# Changing a nanobody against a tetratricopeptide repeat protein

The binder covered a largely helical surface of a tetratricopeptide repeat-containing protein from Tessaracoccus bendigoensis, where nonpolar and aromatic side chains lay among charged ones. All structures and binding outcomes here were computed, not measured.

Target sequence, possibly a single domain: MPVYERIGDTRSRAVTMGKIADILARQGQVVEALSLWLEALPVFESIQEPFSIGFAAIRIAQLQHFADEDSAARISLDKAESAFSSVDNADGVAACQKLRRAWFEER

Starting nanobody: QVQLQESGGGLVQAGGSLRLSCAASGRTSSIYAMGWFRQAPGKEREFVAAIKLSGGRAKYVDSVKGRFTISRDNSKNTVYLEMNSLKPEDTAVYYCGALDDVYLVYSYAEEYSYWGQGTQVTVSS

Folding the sequences together gives this model.
């Protein structure tokens, strides 16, 4: 018998991973939170949801920056900004630019 | 639930040094980073330095890089700001702040939930 996984079920699992990741992050489990977000992001990419891609990529960037992985954080932030730009989400683009100024501009 | 107390301010000649301390008490397990801000009369609080309590790279505003060092002693729930080569423009009230969310931006004062009362640093020429 074939085993089927519905697209809605796969998306719902990715959303749940993100919620769990945020709980773990706020409990100080940054590595575990990052792992879950990195698992969720490809799901959102596969179903081509730019808002969800942007949101996940911001979270990944924030966790990478907190972990002092700034080269990776910059790449993830660029992905987030691109995803938000692709759907003209001005608030998402502004959030990305705010983080870029805070983290990467010389002061 | 978290109280911060600064100490170590004072009057010093230009070129001199001071060490500020900020002791945290209360529910300190919720704090992930601590930072120093300063405020001169008539100005907004400006970011000076921050450090994660879990470790890692300290962050500084460009005007203090190479002169100031932030450090932590987690056994005492205390952060320090070693200030060397002090200049008259470093004159300000120095405030210690604490962040309780890993997603918040440590250089933005409005993101900090907890503040100390401040300690005056005056650098004379």

Numbering runs sequentially along each chain, without an antibody scheme. The binder's CDR2 loop lay against target F66 and D68, while CDR3 stretched from target D22 to A102. Each round modified the running best, initially this starting design.

## Round 1: V102->I

The predicted effect of V102->I was that binding became neither stronger nor weaker. Both residues packed against target A25 and F66 from CDR3, suggesting that an extra carbon fitted but added little. Valine stayed.

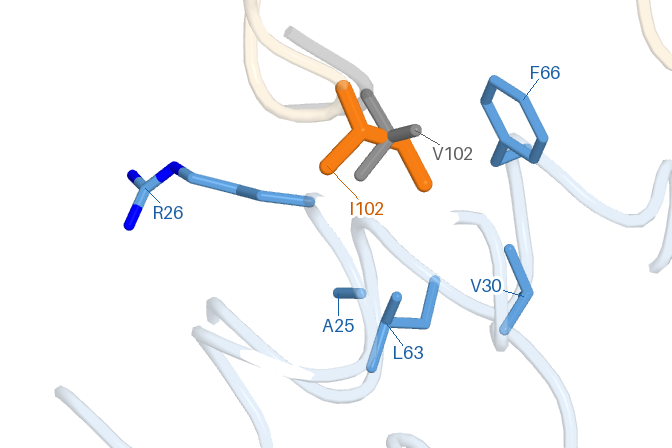
V102->I near target A25 and F66, with the old side chain gray, the new one orange and target residues blue. In every panel, a dashed line is a polar contact in that particular model; only those that persist from model to model count as bonds in the text.

## Round 2: S54->D, Y103->N and Y106->I

S54->D, Y103->N and Y106->I had a large predicted cost for complex formation and were discarded. Binder Y103 had hydrogen-bonded to target D22 and packed against A25, R26, R59, Q62 and L63. Binder Y106 had rested on target H65, and S54 had grazed target F66. Losing aromatic surface may have mattered, but no reliable complex emerged to show it.

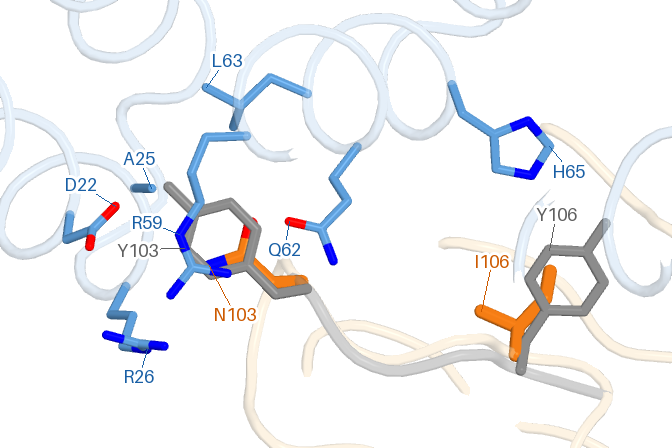
Y103->N and Y106->I overlaid on the earlier pose, near target D22, Q62 and H65.

## Round 3: D101->P and E111->F

Relative to the running best, D101->P and E111->F made a much poorer predicted binder, with no dependable pose. These CDR3 acids had formed salt bridges with target R26 and K98, respectively, which neither replacement could supply. Proline may also have constrained the loop. Both acids stayed.

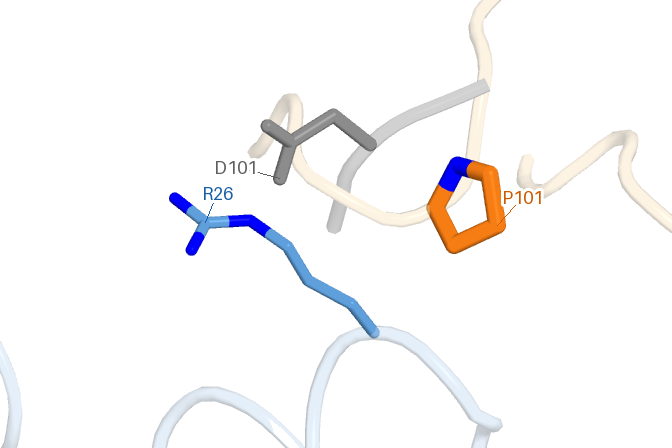
D101->P overlaid on the earlier pose beside target R26.

## Round 4: V102->W

The V102->W variant's predicted affinity fell sharply, and its placement was uncertain. Since isoleucine had been tolerated, the space by target A25 and F66 probably suited a modest aliphatic group better than a bulky indole. Valine was retained.

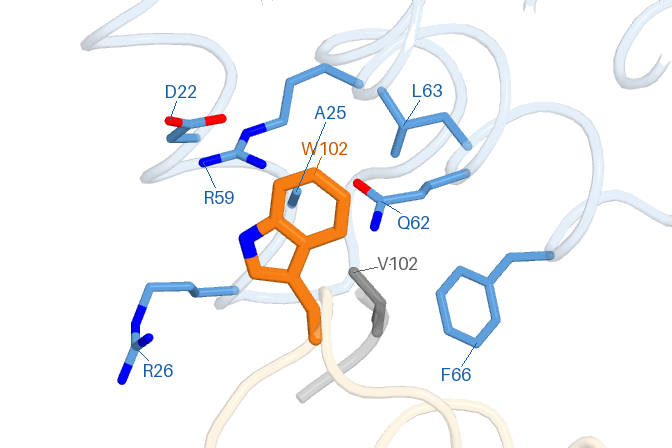
V102->W near target A25, L63 and F66.

## Round 5: V105->T and Y108->E

V105->T and Y108->E loosened the modelled hold and were set aside. In CDR3, T105 packed against target A102, which valine had only brushed. Binder Y108 had packed against target K98 and A102 and hydrogen-bonded to the K98 backbone, whereas glutamate found no lasting partner despite the nearby lysine. Binder Y106 also lost target H65.

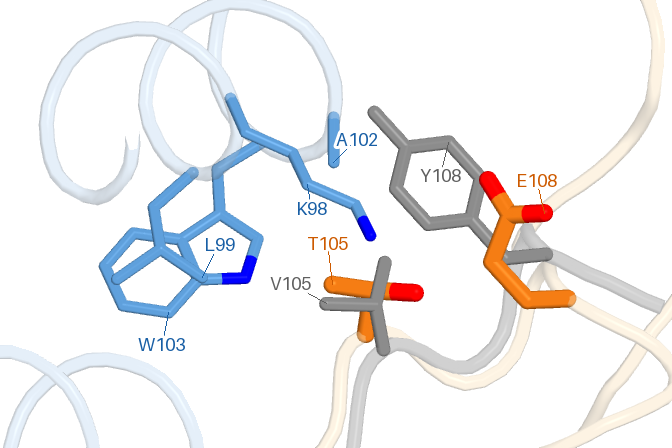
V105->T and Y108->E near target K98, A102 and W103.

## Round 6: D101->W and Y103->F

The predicted effect of D101->W and Y103->F was far weaker binding, with no trustworthy pose. The pair removed the charge facing target R26 and the hydroxyl suited to bonding with target D22. Either loss, or tryptophan's bulk, could have been responsible. Neither change was kept.

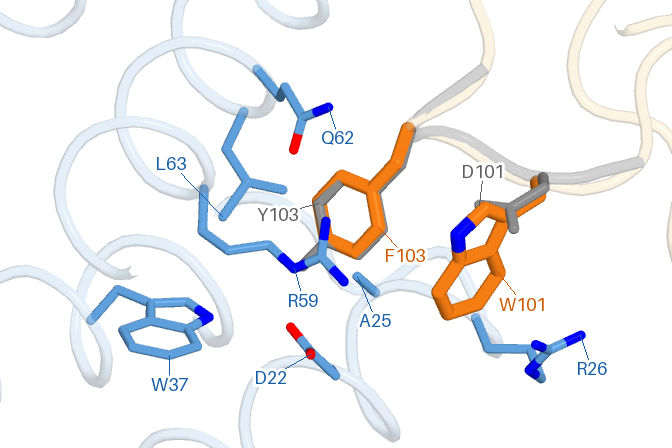
D101->W and Y103->F near target D22 and R26.

## Round 7: G55->S

For G55->S, the computed consequence was a gain in complex formation. In CDR2, glycine had made no steady contact, and serine only grazed target D68. However, binder R57 traded its backbone hydrogen bond to D68 for packing and a salt bridge, while binder K59 lost its bridge to D68. Serine, less flexible than glycine, may have settled the loop into this arrangement. The variant became the running best.

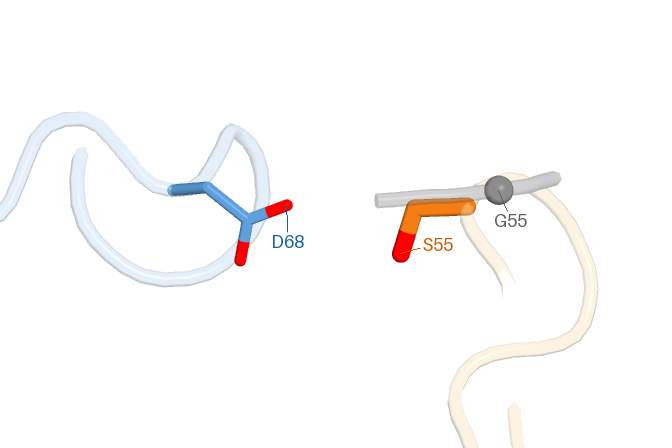
G55->S beside target D68.

## Round 8: Y32->Q and S54->R

Y32->Q and S54->R together made a better predicted binder. In CDR1, Y32 had hydrogen-bonded to the backbone of target R26, Q27 and G28, which glutamine merely skimmed. Meanwhile, binder R54 reached the Q27 and G28 backbone and packed against G28. Arginine's long hydrogen-bond-donating side chain apparently took over part of tyrosine's role, although neither change was tested alone. Both were carried forward.

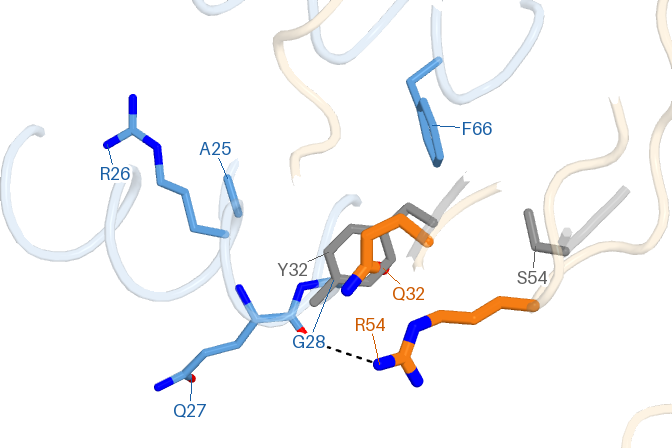
Y32->Q and S54->R near target R26, Q27 and G28.

## Round 9: D101->N, Y108->V and A109->P

Predicted affinity decreased with D101->N, Y108->V and A109->P, so none was adopted. Neutral N101 lost the salt bridge to target R26. Binder Y108 had engaged target K98, A102 and E106, whereas the shorter valine only brushed A102. Binder position 109 made no steady contact either way. Binder E111 also lost its bridge to target K98, leaving several possible causes.

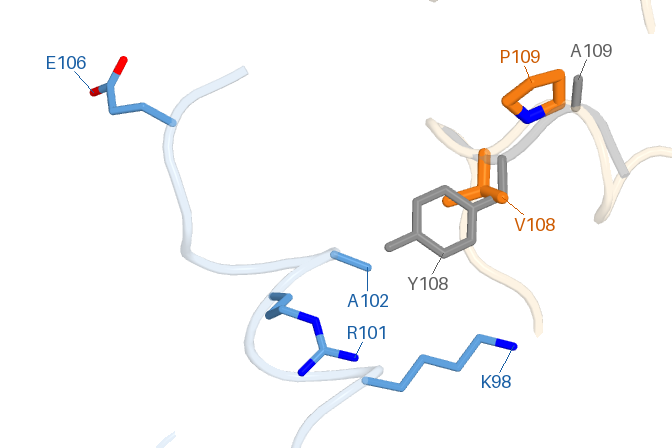
Y108->V and A109->P near target K98, A102 and E106.

## Round 10: V105->T and Y108->V

V105->T and Y108->V left the modelled hold much looser, without a reliable pose. Both original residues had packed against target A102, so making one polar and shrinking the other may have unsettled this end of CDR3. The pair was dropped.

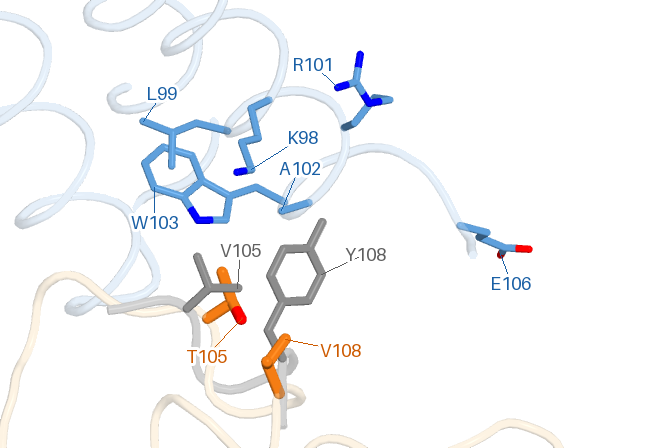
V105->T and Y108->V near target A102, W103 and E106.

## Round 11: V105->T

The expected effect of V105->T alone was much weaker binding, again with uncertain placement. Threonine resembles valine in shape but replaces a methyl with a hydroxyl, which may have been poorly accommodated beside target A102 in this background. The running best stood.

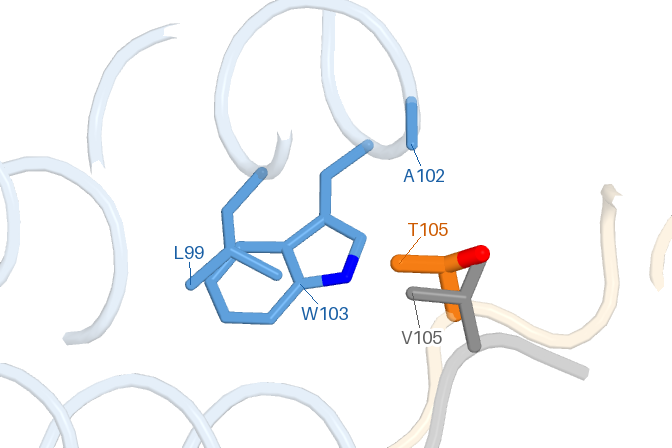
V105->T near target L99, A102 and W103.

## Round 12: A58->T, V105->T and Y108->V

A58->T, V105->T and Y108->V brought a large predicted loss in complex formation and were not kept. Binder T105 packed against and hydrogen-bonded to target W103, but V108 had no steady contact, and the bridge from binder E111 to target K98 disappeared. Position 58 in CDR2 had no stable target partner before or after. The new bond evidently did not guarantee a gain.

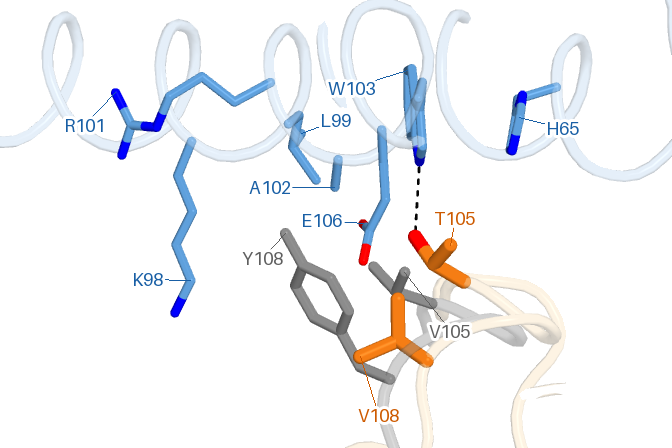
V105->T and Y108->V near target K98, A102 and W103.

## Round 13: R54->D and R57->H

R54->D and R57->H made a far poorer predicted binder that could not be placed with confidence. Aspartate could not replace arginine's hydrogen-bond donation to the backbone of target Q27 and G28, and mostly neutral histidine was a doubtful salt-bridge partner for target D68. Both arginines stayed.

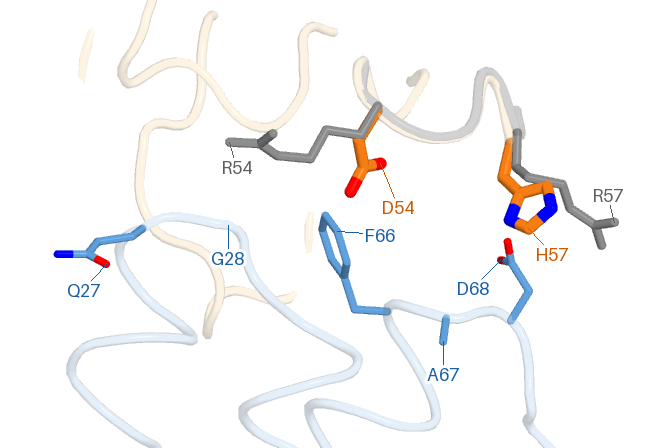
R54->D and R57->H overlaid on the earlier pose, near target Q27, G28 and D68.

## Round 14: V105->T, Y108->V and E111->D

With V105->T, Y108->V and E111->D, predicted affinity increased, giving a new running best. Binder T105 packed against and hydrogen-bonded to target W103, and binder A33 gained packing on target F66. V108 only grazed target A102, while D111 lost glutamate's bridge to target K98.

Only E111->D separated this variant from round 10, so it made the difference in that setting. The contacts did not explain why, although the shorter acid may have let CDR3 settle differently.

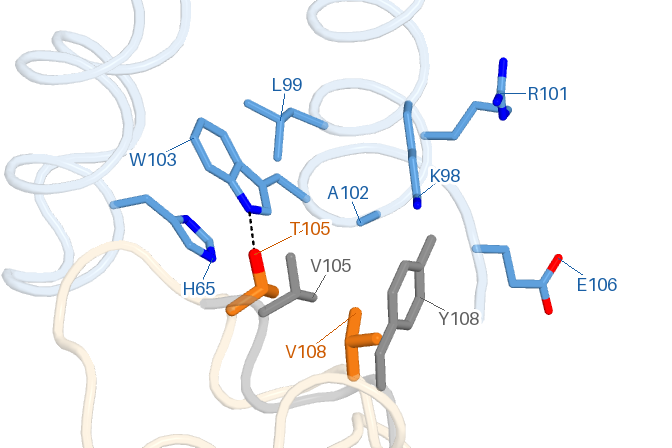
V105->T and Y108->V near target A102, W103 and E106.

## Round 15: R57->Y and Y103->W

R57->Y and Y103->W greatly loosened the predicted hold, leaving no credible pose. Tyrosine at binder position 57 lacked the charge to pair with target D68. Binder Y103 had by now hydrogen-bonded to both target D22 and W37, an arrangement that a larger ring without a hydroxyl was unlikely to reproduce. Both changes were rejected.

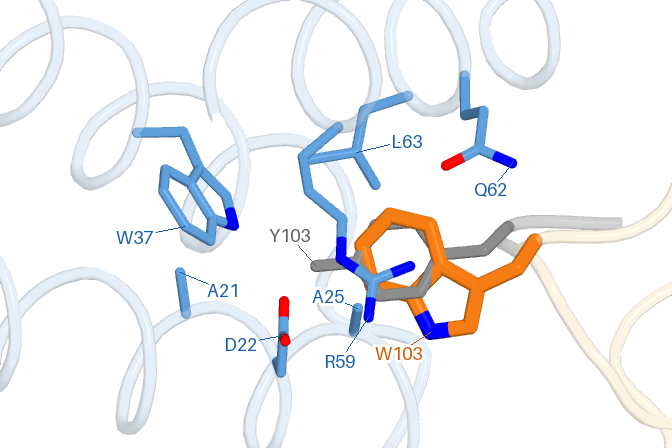
Y103->W near target D22, W37 and Q62.

## Round 16: Y106->V and S107->Y

Y106->V and S107->Y were predicted to leave binding about as strong as before. Binder V106 gave up target H65 and only brushed F66, but binder Y107 packed against H65, whereas serine had just grazed target A102. One ring apparently stood in for the other. The running best was unchanged.

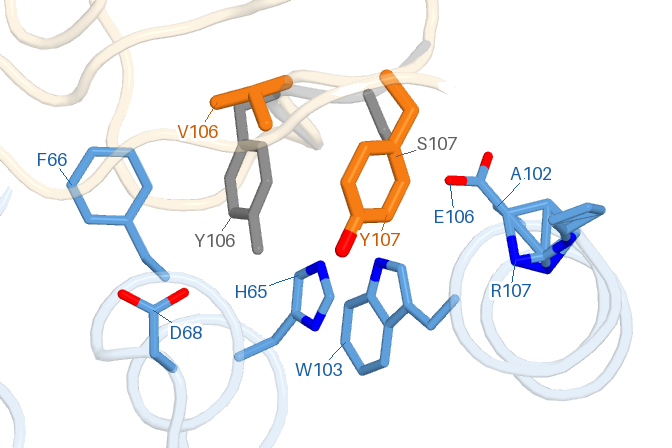
Y106->V and S107->Y near target H65 and F66.

## Round 17: T105->V

The computed consequence of T105->V was a large loss in complex formation. Binder V105 packed against target A102 and W103 but could not hydrogen-bond to W103. The hydroxyl therefore seemed valuable in this background, in contrast to round 11. Threonine stayed.

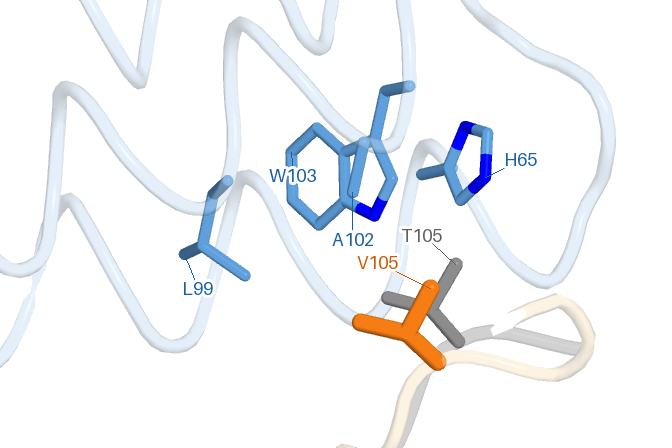
T105->V near target A102 and W103.

## What this target wants from a binder

The best design came from round 14 and carried Y32->Q, S54->R, G55->S, V105->T, Y108->V and E111->D. It had a confidently modelled interface and was predicted to bind far better than the start.

Final sequence: QVQLQESGGGLVQAGGSLRLSCAASGRTSSIQAMGWFRQAPGKEREFVAAIKLRSGRAKYVDSVKGRFTISRDNSKNTVYLEMNSLKPEDTAVYYCGALDDVYLTYSVAEDYSYWGQGTQVTVSS

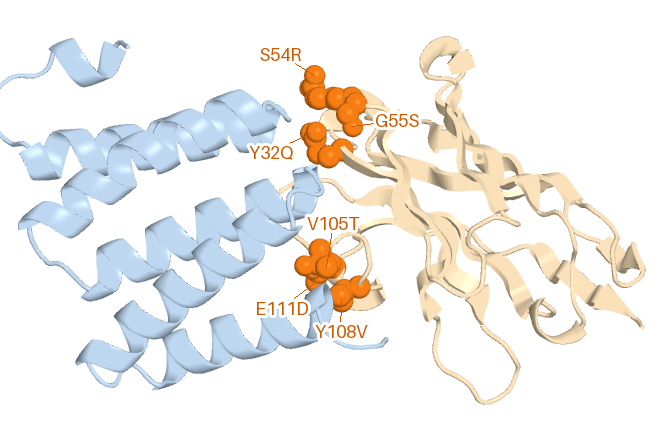
The final complex, with the target pale blue, the binder pale orange and side chains differing from the start as orange spheres.

In CDR2, the predictions favored serine at 55 and long, positive side chains: K52 and R57 paired with target D68, while R54 bonded to the backbone of target Q27 and G28. Target F66 drew packing from binder A33, K52 and V102.

In CDR3, they favored valine or isoleucine at 102, tyrosine at 103 to reach target D22 and W37, and an aromatic ring at 106 or 107 against target H65. Threonine at 105, bonding to target W103, was favored only in the design that also carried V108 and D111.

The predictions argued against tryptophan at binder position 102 and against carrying V105->T over without its companions. Every variant replacing binder R57, D101 or Y103, or putting aspartate at 54, also fared worse, though each included other changes that could share the blame.